Side-chain replacements in a minibinder against a flatworm ZZ domain protein

The binder covers a surface made of helices, loops and a short stretch of strand, mixing exposed hydrophobic side chains with polar groups. The surface belongs to a cytoplasmic polyadenylation element-binding protein ZZ domain-containing protein from Platyhelminthes, and the sequence used may be one domain of it. All structures and changes in binding here come from computation, and none is measured in the lab.

Target sequence: MRPGAQRPDAKWTVFIGALHGMITAEALCAIMNDLFGNVVFSALDTDKYKYPIGSGRVSFSSHKSYMRAVTANFVDVRTPKFSKTIQIDPYLEDSVCNHCNVYPGLYFCRALDCFQYFCPSCWQLWHNSAELLYNHKPLRRTIKPITERS

Starting binder, 84 residues: NPSRILRNQAEGFSRRVEILAEIRPQFSRKELIELVSSMLIVARFLARFVRENGGDGDSEEVREILAELDSAMESLREILRSLQ

A model of the two together, with the target as the first chain:
Amino acid sequence: MRPGAQRPDAKWTVFIGALHGMITAEALCAIMNDLFGNVVFSALDTDKYKYPIGSGRVSFSSHKSYMRAVTANFVDVRTPKFSKTIQIDPYLEDSVCNHCNVYPGLYFCRALDCFQYFCPSCWQLWHNSAELLYNHKPLRRTIKPITERS
Amino acid sequence: NPSRILRNQAEGFSRRVEILAEIRPQFSRKELIELVSSMLIVARFLARFVRENGGDGDSEEVREILAELDSAMESLREILRSLQ
């Protein structure tokens, strides 16, 4: 599997943060595949000079592998050359609020009991409905500036 | 389609319950109790939402969706009992 060969849809994709500076996409793939299985894509994020910035993306072919990875959240990676705790976040896409199905789902709740997109209003209504939901924190969708070709 | 949205929500919830059963060693006992309790609350809210928004009320699809949520809730209760 290689960066850029057959880029899958954002489905079952995670962001990986806090990567060691010398890790390669191949090493990231091997690590994630050993831990969770079914990796089909991996890539490192780079700055404008093409140097790694400590994050990357990994896609799975299996919902189970994806959920295992997202739920793990932080993983200790120990190799002969380094030891590092990496951060695993869900990759977020454009979506409507899964609660009202009307407004954009600007927030995402990564908690296993919720695991869905919310508009700001539905976030408040839902997470105030029970004390066990109060401590959930929204993830905001990452929005890149787009010079759209229209 | 409202019925597909409701079914997707129930199926998504059921899949997360199945996954929880497989990954429960990743949680401490306290974390797992709190998570399962929270998921039971979510399941009851979803069931109420399905009853209130399931079209003409007693369709076979609504009953199938509710049965799936009930099965997921039974799985969650079993996990909770094993922890207490």

The binder's first helix runs past the target's Asn98, Asn101, Leu112, Phe115, His63, Lys64, Met67 and Thr71. Its second helix lies over the target's Leu112, Asp113, Trp126, Ala130 and Leu132. Each mutant is made from the running best, initially the starting binder, and compared with it.

F13S replaces the binder's Phe13, in the first helix, which only grazes the target's Asp113. With F13S, the binder is predicted to bind far less tightly. No reliable pose emerges, and the replacement is dropped. So faint a contact hardly explains the loss, and the ring may instead support the binder's own fold.

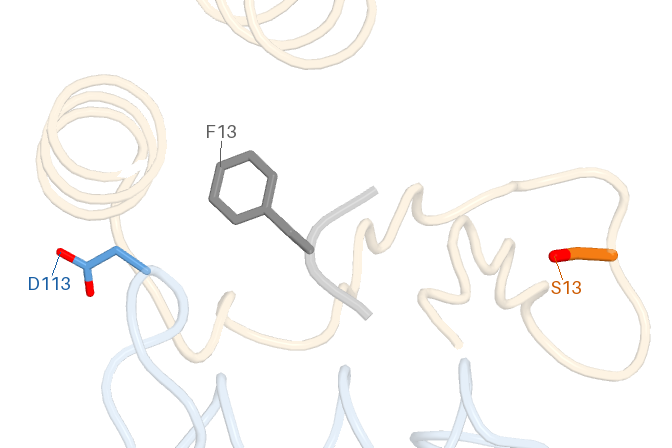
F13S laid onto the earlier design's pose near the target's Asp113, with the old side chain gray, the new one orange and target residues blue. The close-ups each come from a single predicted structure, whose polar contacts are dashed; the text goes by what most predictions agree on, which may be fewer bonds.

R16Y changes the binder's Arg16, also in the first helix, which hydrogen bonds to the target backbone at Leu112 and Cys114 and rests against Leu112 and Phe115. With R16Y in place, predicted binding falls sharply. The complex has no trustworthy pose, and Arg16 stays. Arginine can donate hydrogen bonds to several backbone carbonyls at once, which tyrosine probably cannot imitate.

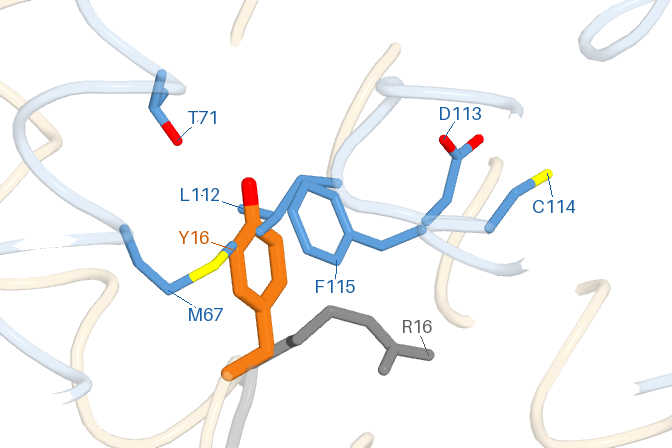
R16Y laid onto the earlier design's pose, with the target's Met67, Thr71, Leu112, Asp113, Cys114 and Phe115.

F49R alters the binder's Phe49, a second-helix residue that just brushes the target's His99. The computed verdict is a gain. Arg49 hydrogen bonds to the backbone of His99, so a long donor seems to suit this loop better than a nonpolar ring. F49R enters the running best.

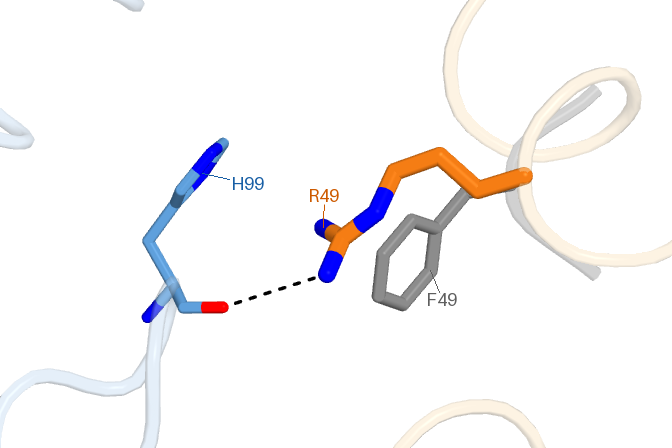
F49R beside the target's His99.

I19M replaces the binder's Ile19, which lies in the first helix against the target's His63, Lys64 and Met67. The mutant is predicted to bind about as tightly. Methionine touches the same residues, suggesting that either hydrophobic shape fits, and the binder's Gln26 picks up the target's Thr71. The running best is unchanged.

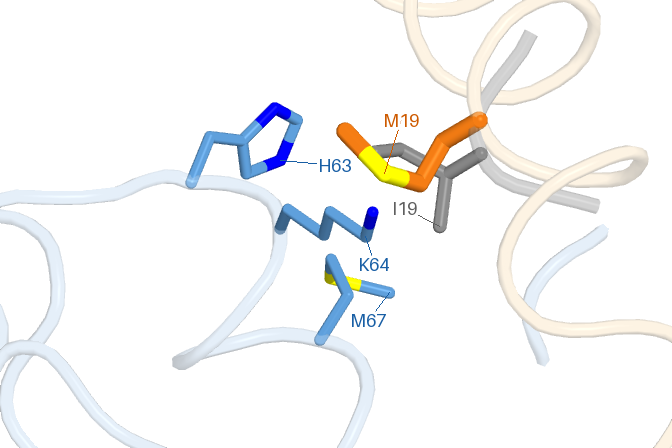
I19M against the target's His63, Lys64 and Met67.

P25D changes the binder's Pro25, late in the first helix and without lasting target contact. With P25D in place, predicted binding rises. Asp25 has no lasting contact either, while the binder's Gln26 meets the target's Thr71 and its Glu22 loses a salt bridge to the target's Lys64. These shifts do not clearly explain the gain. Removing proline may relax the helix, or the acid may favor the target's nearby Arg68. P25D is carried forward.

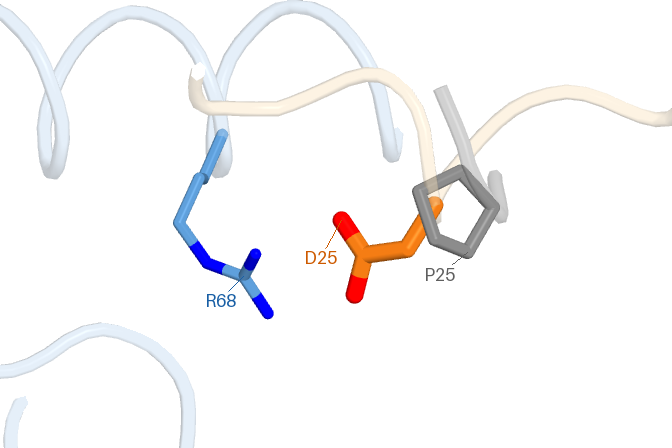
P25D near the target's Arg68.

M39F replaces the binder's Met39, which leans from the second helix onto the target's Asp113. The computed verdict is neutral. Phe39 also reaches the target's Leu112, and the binder's Gln9 and Val42 add contacts, but its Leu35 and Ser38 stop packing against Asp113. The changes may cancel, and Met39 stays.

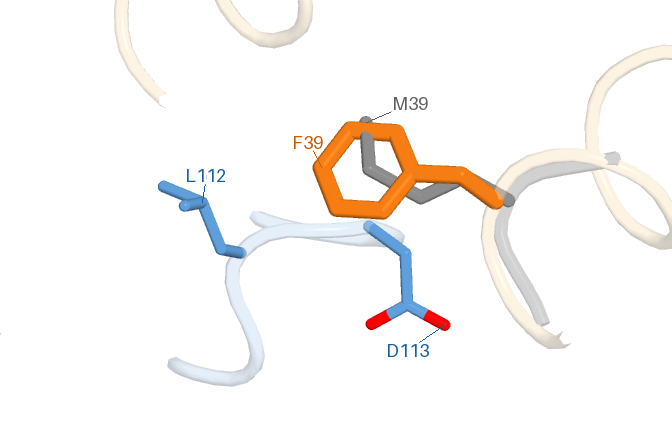
M39F with the target's Leu112 and Asp113.

R49Y alters the binder's Arg49, which both hydrogen bonds to and lies against the target's His99. The mutant is expected to bind less tightly. Tyr49 keeps no stable contact, and a new hydrogen bond from the binder's Gln26 to the target's Arg68 does not compensate. Like phenylalanine, tyrosine probably lacks the flexible reach this loop calls for. Arg49 is retained.

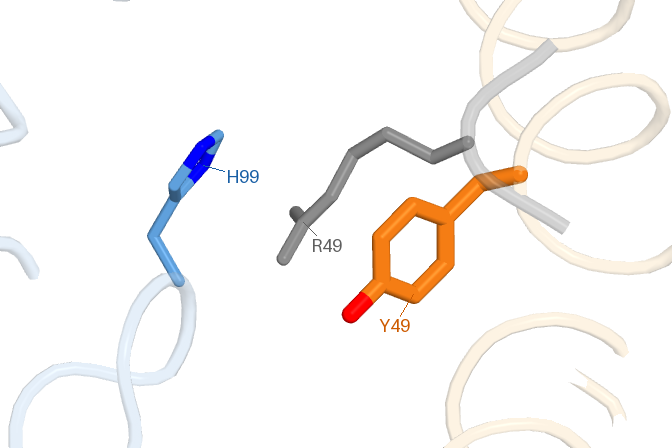
R49Y beside the target's His99.

I5V shortens the binder's Ile5, which touches the target's Asn101 from the start of the first helix. Modelled binding stays level. Valine keeps that contact, so the extra carbon seems dispensable, although the binder's Ser38 and Phe45 each lose some packing. The replacement is not kept.

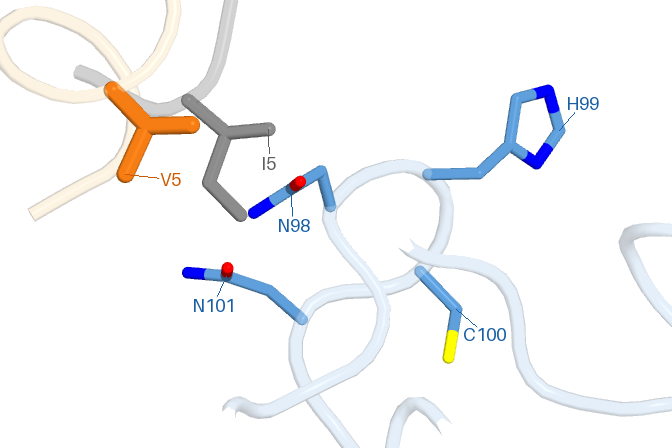
I5V near the target's Asn98, His99, Cys100 and Asn101.

R16Y is now made with Arg49 and Asp25 present, the binder's Arg16 still bonded to the target backbone at Leu112 and Cys114. The computed verdict is a large loss. This time there is a pose, with Tyr16 against the target's Met67, Leu112 and Phe115 but lacking both hydrogen bonds. Packing apparently cannot substitute for them, and Arg16 remains.

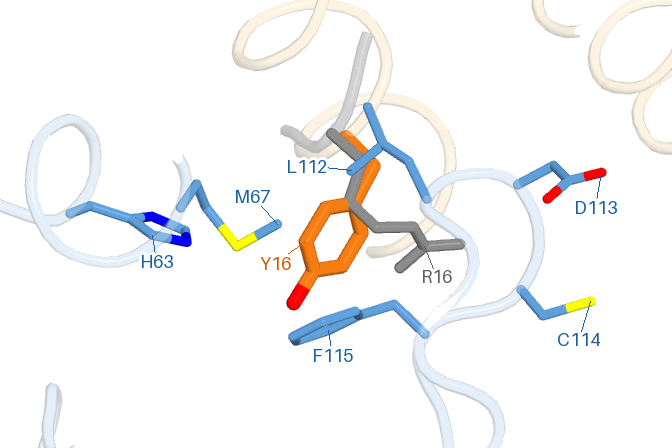
R16Y among the target's His63, Met67, Leu112, Asp113, Cys114 and Phe115.

R15M replaces the binder's Arg15, a first-helix residue resting on the target's His63. With R15M, predicted binding is about as tight. Methionine rests there too, which suggests the charge is unnecessary. Elsewhere the binder's Glu22 regains its salt bridge and its Gln26 lets go of the target's Arg68. The running best stands.

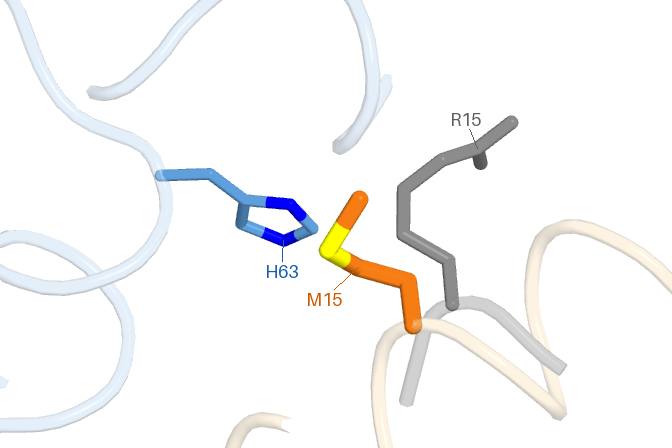
R15M beside the target's His63.

E34A trims the binder's Glu34, in the second helix, which skims the target's Leu132. Predicted binding holds steady. Alanine is just as marginal a contact, so this position probably contributes little. The binder's Phe45 trades the target's Ser129 and Ala130 for His99. E34A is set aside.

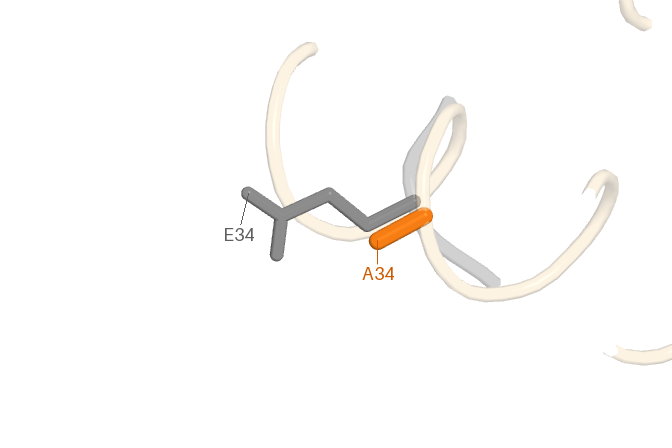
E34A, with no target residue close enough to be drawn.

I19A cuts back the binder's Ile19, which covers the target's His63, Lys64 and Met67. The computed verdict is neutral. Alanine reaches only Met67, while the binder's Glu34 and Val42 gain packing and its Phe45 loses some. Broad coverage at position 19 appears optional, and the running best does not change.

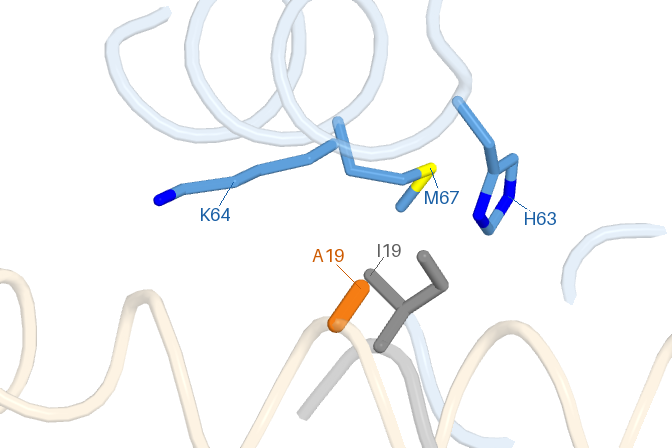
I19A with the target's His63, Lys64 and Met67.

I19M+F45L changes both helices. The binder's Ile19 sits on the target's His63, Lys64 and Met67, and its Phe45 on the target's Trp126, Ser129 and Ala130. With the pair, the binder is predicted to bind more tightly. Met19 keeps the same partners and Leu45 keeps Trp126 and Ser129. The binder's Leu46 joins in on Trp126, and its Gln9 and Gln26 hydrogen bond to the target's Gln116 and Arg68, though its Arg15, Glu22 and Leu35 lose contacts. The smaller leucine may let the second helix settle closer. However, F45L is untested alone and I19M was neutral in an earlier background, so neither can be credited separately. Both enter the running best.

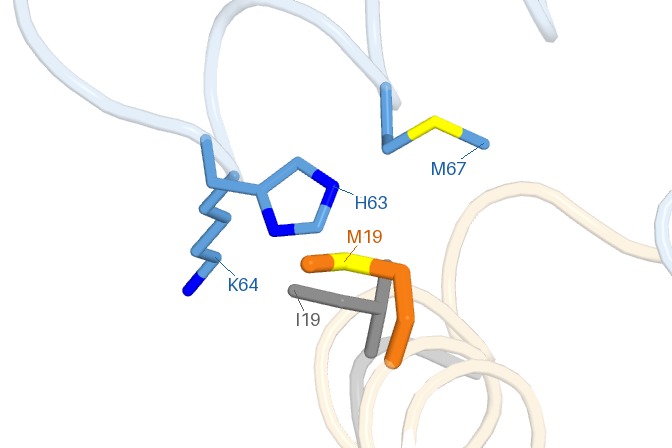
The I19M replacement of I19M+F45L, with the target's His63, Lys64 and Met67.

M39F is made in this new background, where the binder's Met39 still touches the target's Asp113. Modelled binding stays level. Phe39 again adds the target's Leu112, but the binder's Arg16 loses its hydrogen bond and packing there, along with its contact to the target's Phe115. The ring may compete with Arg16 for space, and it is not adopted.

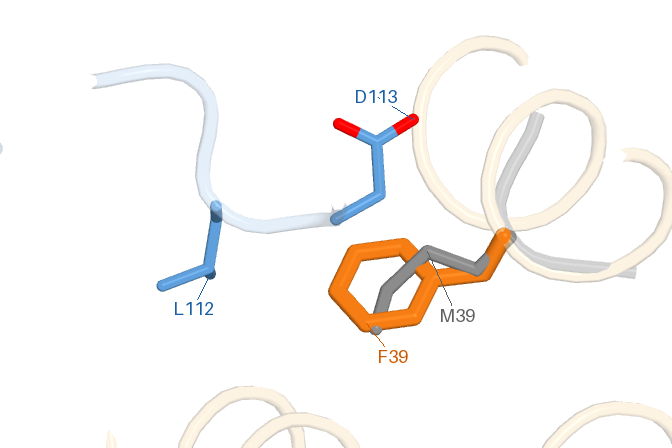
M39F over the target's Leu112 and Asp113.

R15E reverses the charge of the binder's Arg15, which by now has no persistent target contact. The computed verdict is neutral. Glu15 has none either, consistent with a peripheral position indifferent to charge. Arg15 stays.

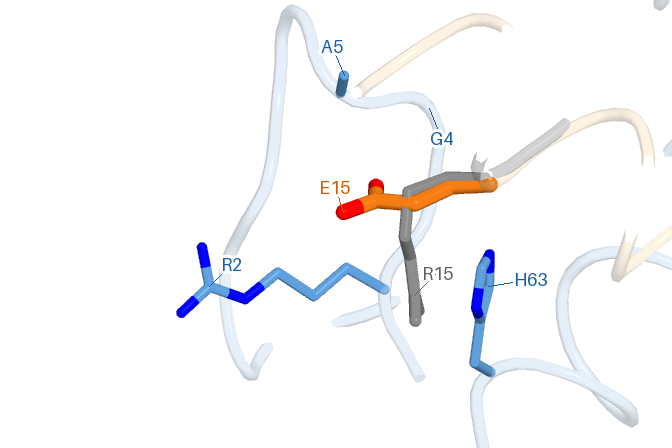
R15E near the target's Arg2, Gly4, Ala5 and His63.

L45R replaces the binder's Leu45, which lies against the target's Trp126 and Ser129. The mutant is predicted to bind less tightly. Arg45 still touches Trp126 and hydrogen bonds to its backbone and to Ser129, while the binder's Gln9 loses its bond to the target's Gln116. Partly burying a charge may cost more than the new bonds return, at a site that accepts phenylalanine and leucine. Leu45 is retained.

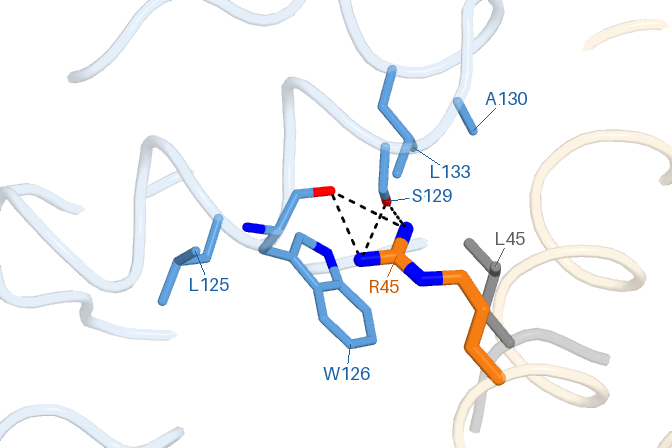
L45R among the target's Leu125, Trp126, Ser129, Ala130 and Leu133.

E22W enlarges the binder's Glu22, a first-helix residue now scarcely in contact with the target's Lys64. Predicted binding stays level. Trp22 lies against Lys64 and makes a backbone hydrogen bond with the target's Arg68, but the binder's Gln9 and Gln26 lose bonds to the target's Asn98 and Arg68. The exchange looks even, and E22W is not kept.

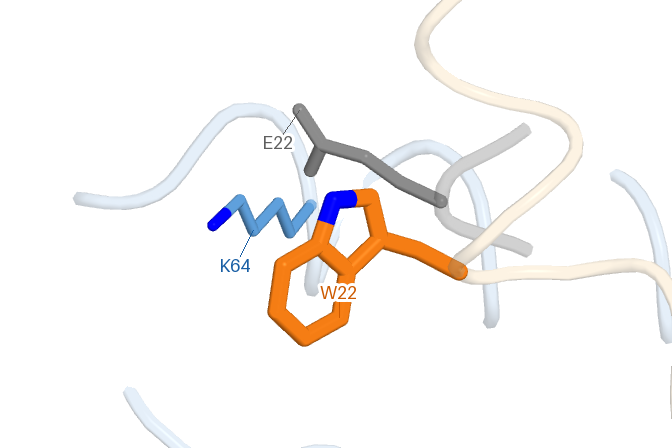
E22W beside the target's Lys64.

The best design overall is I19M+P25D+F45L+F49R. It is predicted to bind far more tightly than the starting binder, with a confidently modelled interface.

Final binder: NPSRILRNQAEGFSRRVEMLAEIRDQFSRKELIELVSSMLIVARLLARRVRENGGDGDSEEVREILAELDSAMESLREILRSLQ

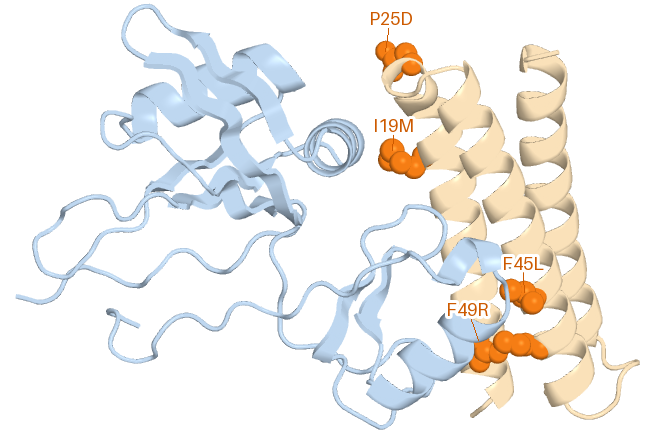
The whole final complex, with the target pale blue, the binder pale orange and the side chains that differ from the start as orange spheres.

The predictions favor a binder that offers long hydrogen-bond donors to the target's loops: Arg16 for the backbone of Leu112 and Cys114, and Arg49 for His99. They also favor keeping the binder's Phe13, despite its scant contact. The target's Trp126 suits nonpolar side chains, supplied by the binder's Val42, Leu45 and Leu46. At binder position 25, aspartate is preferred to proline, and in the final model it forms a salt bridge with the target's Arg68, which the binder's Gln26 also hydrogen bonds. The binder's Gln9, Leu20, Leu35 and Ser38 add contacts across the target's Asn98, His99, Gln116, Leu112 and Asp113, though they are not tested by replacement. Binder positions 5, 15, 19, 22, 34 and 39 tolerate the replacements tried, and extra bulk at 22 or 39 brings no predicted benefit. The choices to avoid are serine at 13, tyrosine at 16, arginine at 45 and an aromatic ring at 49.